# Mutating a minibinder against ribose 5-phosphate isomerase B

The target is ribose 5-phosphate isomerase B from Bacteroidota, an enzyme that interconverts ribose 5-phosphate and ribulose 5-phosphate. The site centers on an exposed helix, flanked by a strand, a loop and part of another helix.

Target sequence: MVKIAIASDHAGFLYKNKLVAYLISEGYEVKDFGTNSEESMDYPDTAHPLAEAVENGDFVFGFTLCGSGNGITMTANKHQKIRAALCWTAEIASLARAHNNANVCGIPARFVSYEEAENIVKVFLESEFEGGRHQKRIDKIAIS

Starting binder, 71 residues: GRLLTKSEARRVRRALRLVLEFMMDNNSDGIVNRLFDEIQDVPVKVAKRRYPDGSEEQMRQVFREVYRELQ

All structures and binding effects here are computed, with no experimental measurements behind them. Each step mutates the baseline, meaning the best design so far.

## Step 1: V46A

Binder V46, in helix 2, rests against target S25. With V46A, predicted affinity is essentially unchanged, and the baseline stays. Alanine only grazes S25, which suggests that this contact contributes little.

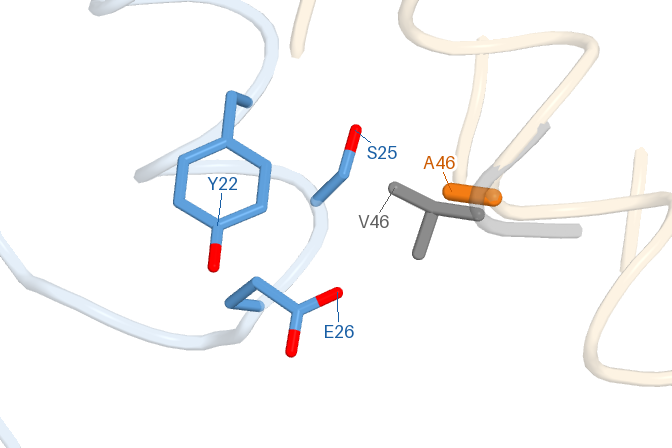
V46A near target Y22, S25 and E26, with the old side chain gray, the new one orange and target residues blue. Each close-up shows one of several predicted models, with close polar atoms joined by dashes; only those that persist from model to model count as bonds in the text.

## Step 2: N27V and R49A

Binder N27, in the loop between helices 1 and 2, hydrogen-bonds to target N17, while R49 in helix 2 forms a salt bridge with target E26. Together, N27V and R49A are predicted to impair binding severely and are discarded. No reliable binding mode emerges. Neither new side chain can make the original polar interaction, but their effects cannot be separated.

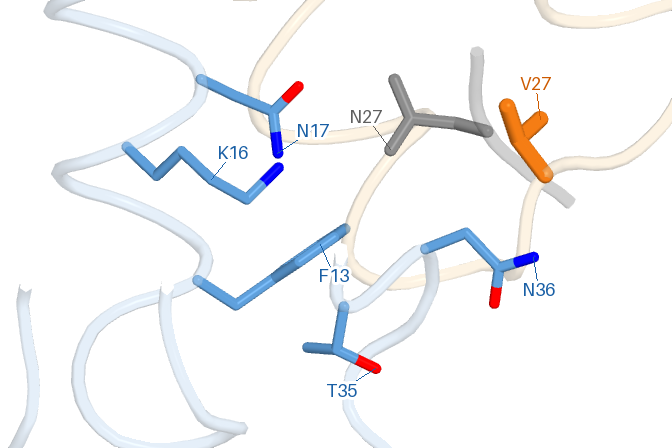
N27V, overlaid on the earlier design's pose, with target F13, K16, N17, T35 and N36.

## Step 3: I39D and V46H

In the binder's helix 2, I39 lies against target K18 and V46 against target S25. Combining I39D with V46H is computed to be highly unfavorable, so the baseline stands. The binder's placement becomes uncertain. Aspartate might seem a natural partner for lysine, but it could be a poor substitute for nonpolar packing along the lysine's stem. Neither mutation is isolated here.

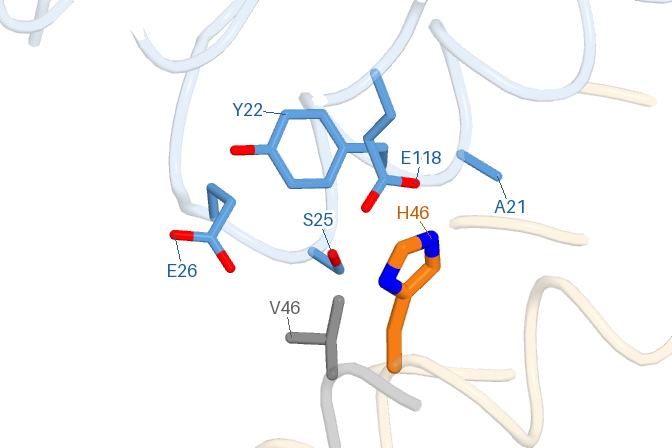
V46H with target A21, Y22, S25, E26 and E118.

## Step 4: V42E

Binder V42, in helix 2, nestles among target K18, A21, Y22 and Y114. V42E is predicted to destabilize the complex greatly and is dropped. The glutamate gains a salt bridge with K18 and a hydrogen bond to Y114, and binder E38 adds a backbone hydrogen bond with K18. However, the new charge sits near target E118. Repulsion and the cost of burying a polar group probably outweigh the added bonds.

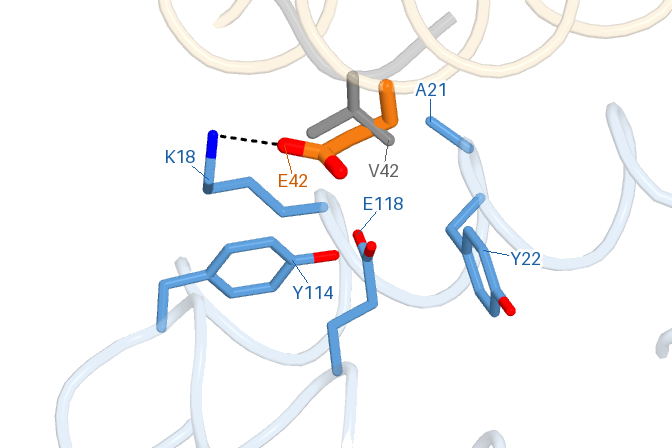
V42E among target K18, A21, Y22, Y114 and E118.

## Step 5: K45V

Binder K45, in helix 2, forms a salt bridge with target E118. Predicted affinity decreases sharply with K45V, and lysine is retained. Valine makes no lasting contact, and binder R49 leaves target E26 to pair with E118. The two acids apparently each need their own positive partner.

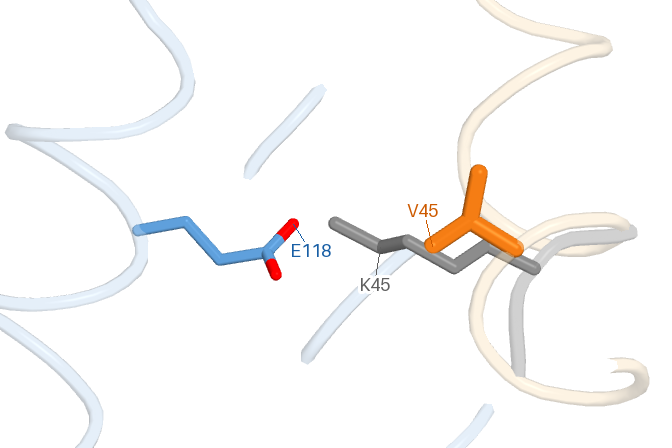
K45V beside target E118.

## Step 6: L18F

Binder L18, in helix 1, only brushes target I24. L18F underperforms in silico and is set aside. The phenylalanine does pack against I24, so the contacts do not explain the decline.

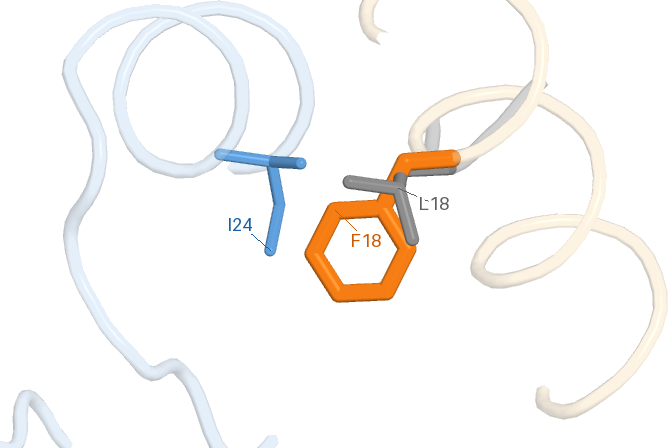
L18F beside target I24.

## Step 7: L35N and E38Y

Along the binder's helix 2, L35 covers target F13 and N17, and E38 leans on target L14. The pairing of L35N and E38Y is predicted to impair binding heavily, leaving the baseline in place. The complex has no dependable modelled arrangement. Asparagine may suit the F13 ring poorly, or tyrosine may be too bulky near L14.

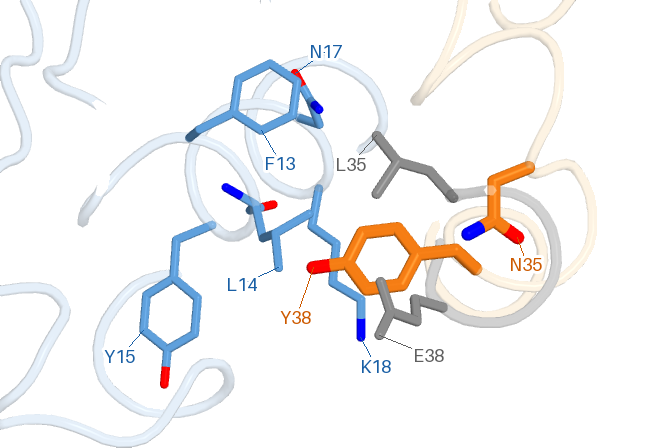
E38Y and L35N with target F13, L14, Y15, N17 and K18.

## Step 8: K6P and N27L

Binder K6, in helix 1, has no consistent target contact, while loop residue N27 hydrogen-bonds to target N17. With K6P and N27L, predicted affinity increases, and this variant becomes the baseline.

Proline also stays clear of the target. Leucine packs against target F13 and N36, and binder E38 gains packing and a salt bridge with target K18. Covering the exposed F13 ring is a plausible benefit, although a contribution from proline cannot be excluded.

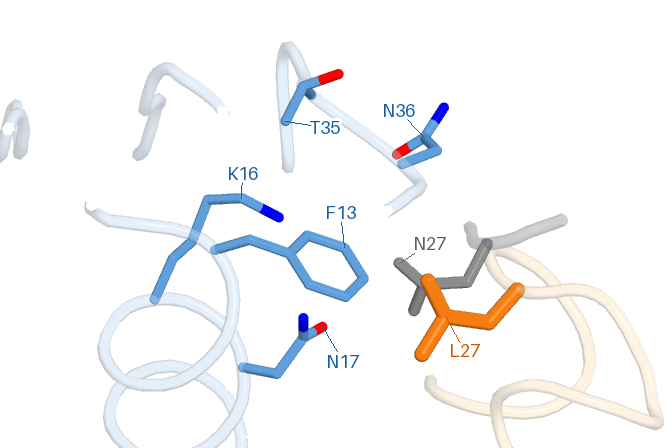
N27L with target F13, K16, N17, T35 and N36.

## Step 9: F22E and L35G

Binder F22, in helix 1, spans target V20, I24, V30 and D32, and L35 in helix 2 contacts target F13 and N17. F22E with L35G is computed to be strongly unfavorable and is rejected. The binder finds no well-defined position. Glutamate would bring charge to a largely nonpolar patch near acidic D32, while glycine removes packing and tends to weaken helices. Either could be responsible.

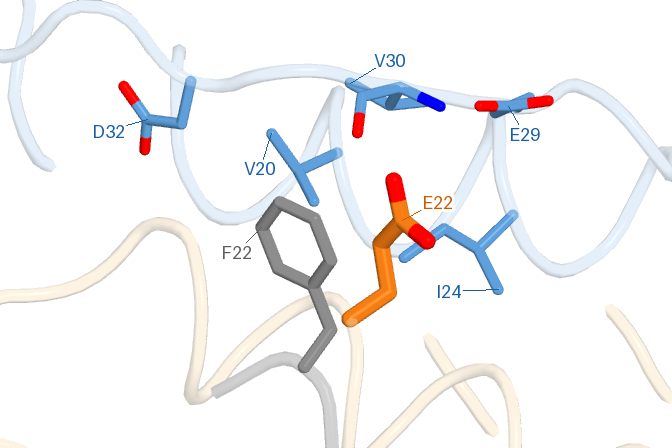
F22E, overlaid on the earlier design's pose, with target V20, I24, E29, V30 and D32.

## Step 10: E38Q and V46H

In helix 2, binder E38 now packs against target L14 and K18 and forms a salt bridge with the latter, while V46 touches target Y22 and S25. E38Q with V46H leaves predicted affinity about level, so neither is adopted.

Glutamine keeps only the L14 contact. Histidine packs against target S25 and E26, hydrogen-bonding to the backbone of S25 and to E26. Gains and losses may cancel, or both may be small. Histidine's acceptance here makes I39D the likelier problem in step 3.

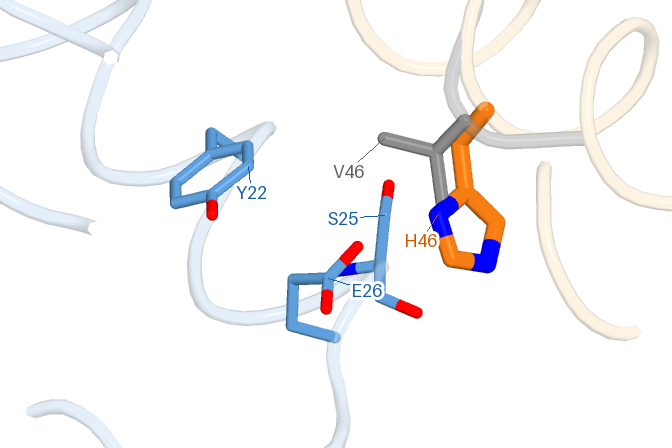
V46H with target Y22, S25 and E26.

## Step 11: I31Y and R34N

Early in the binder's helix 2, I31 sits against target F13 and S37, and R34 forms a salt bridge with target E38. The double mutant I31Y and R34N underperforms badly in silico and goes no further. Its docking is unresolved. Tyrosine might crowd the target loop, and asparagine cannot supply arginine's charge, but this step cannot apportion the loss.

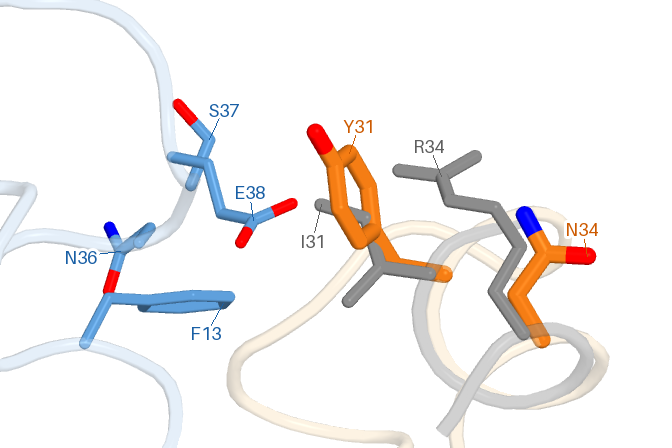
I31Y and R34N with target F13, N36, S37 and E38.

## Step 12: L18M and I31N

Binder L18 in helix 1 skims target I24, and I31 in helix 2 contacts target F13 and S37. L18M with I31N is predicted to destabilize the complex substantially, and the baseline holds.

Methionine still scarcely reaches I24. Asparagine trades isoleucine's packing for a hydrogen bond to the backbone of target N36. Binder E38 also loses target K18, and V46 loses target Y22. Uncovering F13 seems the likelier cause, though it is not tested alone.

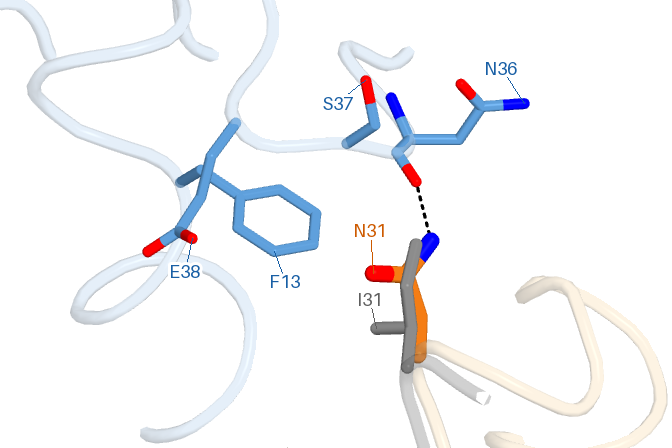
I31N with target F13, N36, S37 and E38.

## Step 13: A15V

Binder A15, in helix 1, makes no persistent contact with the target. A15V is predicted to improve binding and joins K6P and N27L in the baseline. Valine reaches target S25, and binder I39 picks up packing against target K18, as seen in the starting design. The slightly larger side chain probably fills a gap at the interface's edge.

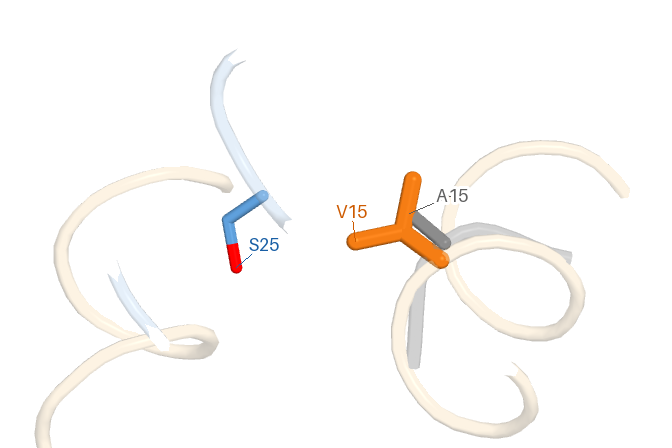
A15V beside target S25.

## Step 14: R34N

Binder R34, in helix 2, pairs with the charge of target E38. With R34N alone, predicted affinity decreases steeply, so arginine stays. No trustworthy pose is found. Asparagine is shorter and neutral, suggesting that reach and charge matter here. This mutation could by itself account for step 11, leaving the effect of I31Y unknown.

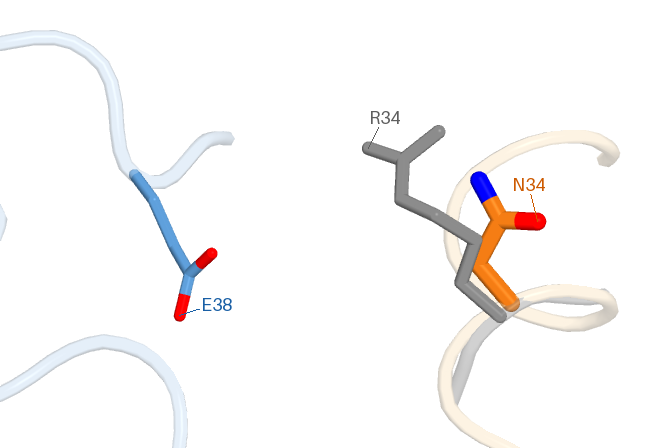
R34N beside target E38.

## Step 15: V42H

In helix 2, binder V42 is surrounded by target K18, A21, Y22 and Y114. V42H is computed to be very unfavorable and is not kept.

Histidine hydrogen-bonds to target Y114 and E118 and still packs against both tyrosines, but loses K18 and A21. Other contacts shift: binder L35 moves from target F13 and N17 to L14, binder E38 loses L14, and binder M23 gains target V20 and A21. As with glutamate, a larger polar residue seems to fit this hollow poorly despite its hydrogen bonds.

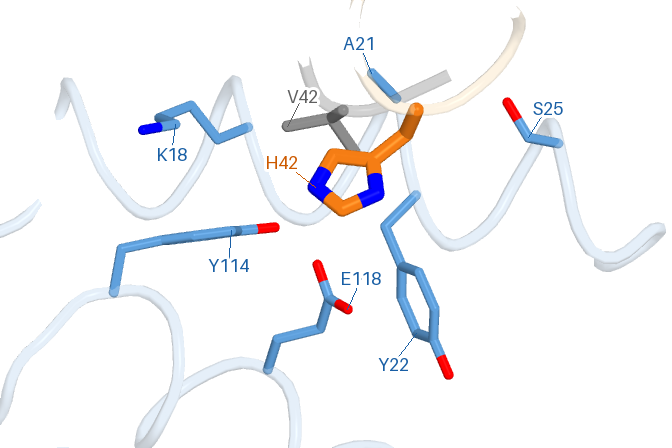
V42H among target K18, A21, Y22, S25, Y114 and E118.

## Step 16: F22L

The ring of binder F22, in helix 1, lies over target V20, I24, V30 and D32. F22L is predicted to impair binding drastically, and the baseline is unchanged. The binder can no longer be placed with confidence. Leucine is also hydrophobic, so the flat shape of the ring may be what matters.

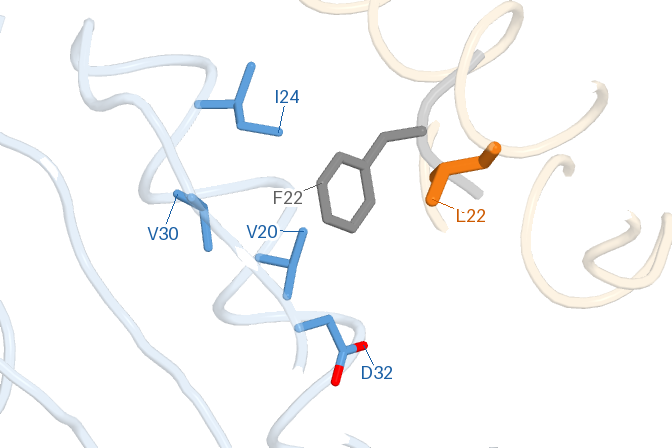
F22L with target V20, I24, V30 and D32.

## Step 17: V19I and N26S

In the binder's helix 1, V19 fits against target A21 and I24, while N26 lightly touches target D32 and N36. V19I with N26S underperforms by a wide margin in silico, and both are abandoned. The modelled orientation is unreliable. Isoleucine could overfill a snug space, or serine could alter the end of the helix, but the cause remains open.

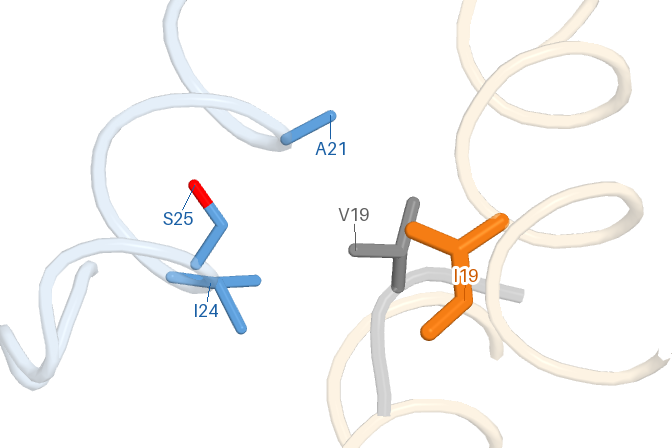
V19I with target A21, I24 and S25.

## Step 18: E38N

Binder E38, in helix 2, contacts target L14 and K18, forming a salt bridge with the lysine. E38N is predicted to destabilize the complex markedly, so glutamate remains. Asparagine loses L14 and hardly reaches K18. Glutamine, also neutral but longer, keeps L14 and is tolerated alongside V46H in step 10. Length may therefore matter more than charge.

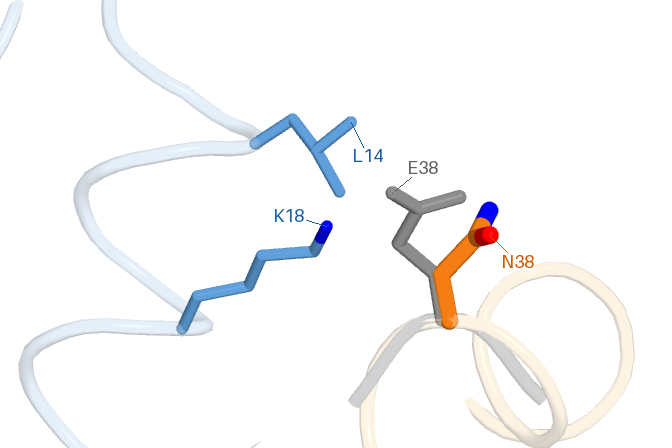
E38N with target L14 and K18.

## Step 19: F22H

Binder F22, in helix 1, covers the patch formed by target V20, I24, V30 and D32. F22H outperforms the baseline in silico and is carried forward.

Histidine keeps V20 and I24 but gives up V30 and D32, and binder L35 loses target N17. The contacts do not explain the gain. A flat ring, shared by histidine and phenylalanine but absent from leucine and glutamate, may be the essential feature.

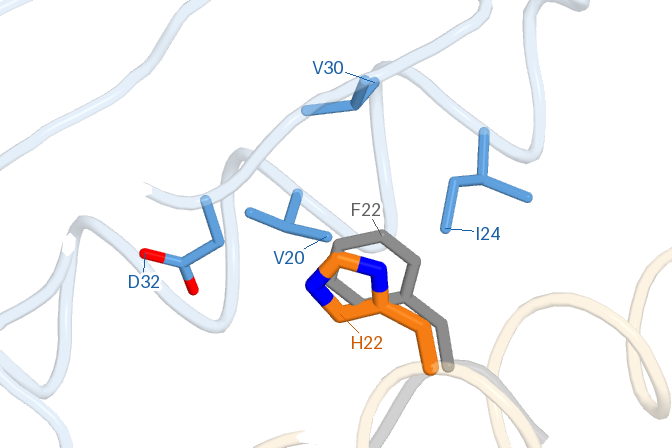
F22H with target V20, I24, V30 and D32.

## What this target wants from a binder

The best design carries K6P, A15V, F22H and N27L. Its predicted binding is much better than the starting design's, and its interface is modelled with confidence.

Final sequence: GRLLTPSEARRVRRVLRLVLEHMMDNLSDGIVNRLFDEIQDVPVKVAKRRYPDGSEEQMRQVFREVYRELQ

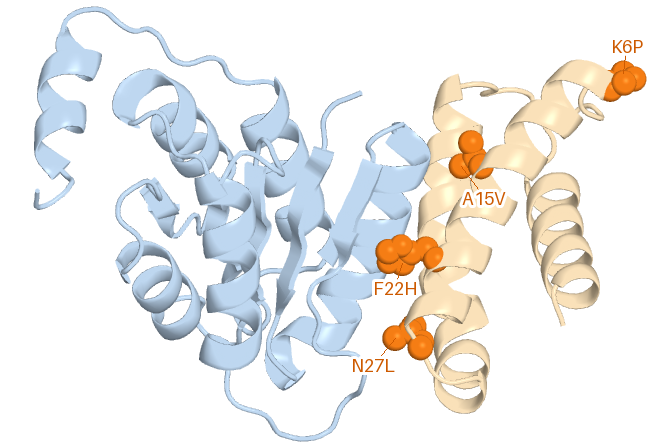
The final complex, with the target pale blue, the binder pale orange and side chains that differ from the start as orange spheres.

The predictions favor compact nonpolar side chains along the target's exposed helix: binder V42 among K18, A21, Y22 and Y114, and binder V15 against S25. At binder position 22 they favor a flat ring over target V20 and I24, with histidine the best of those tried. Binder L27, I31 and L35 around target F13, V19 against A21 and I24, and I39 against N17 and K18 complete the packing, although these positions are only tested in double mutants.

Around that core, the predictions favor long, positive side chains facing the target's acids: binder R34 for target E38, binder K45 for target E118 and, less certainly, binder R49 for target E26. Binder position 38 appears to need enough length to reach target L14, whereas position 46 is permissive.

The computed results argue against larger polar residues at binder position 42, leucine at 22, phenylalanine at 18, and shortening the charged side chains at 34, 38 and 45. At this site, an added hydrogen bond or salt bridge is not expected to make up for a poor fit.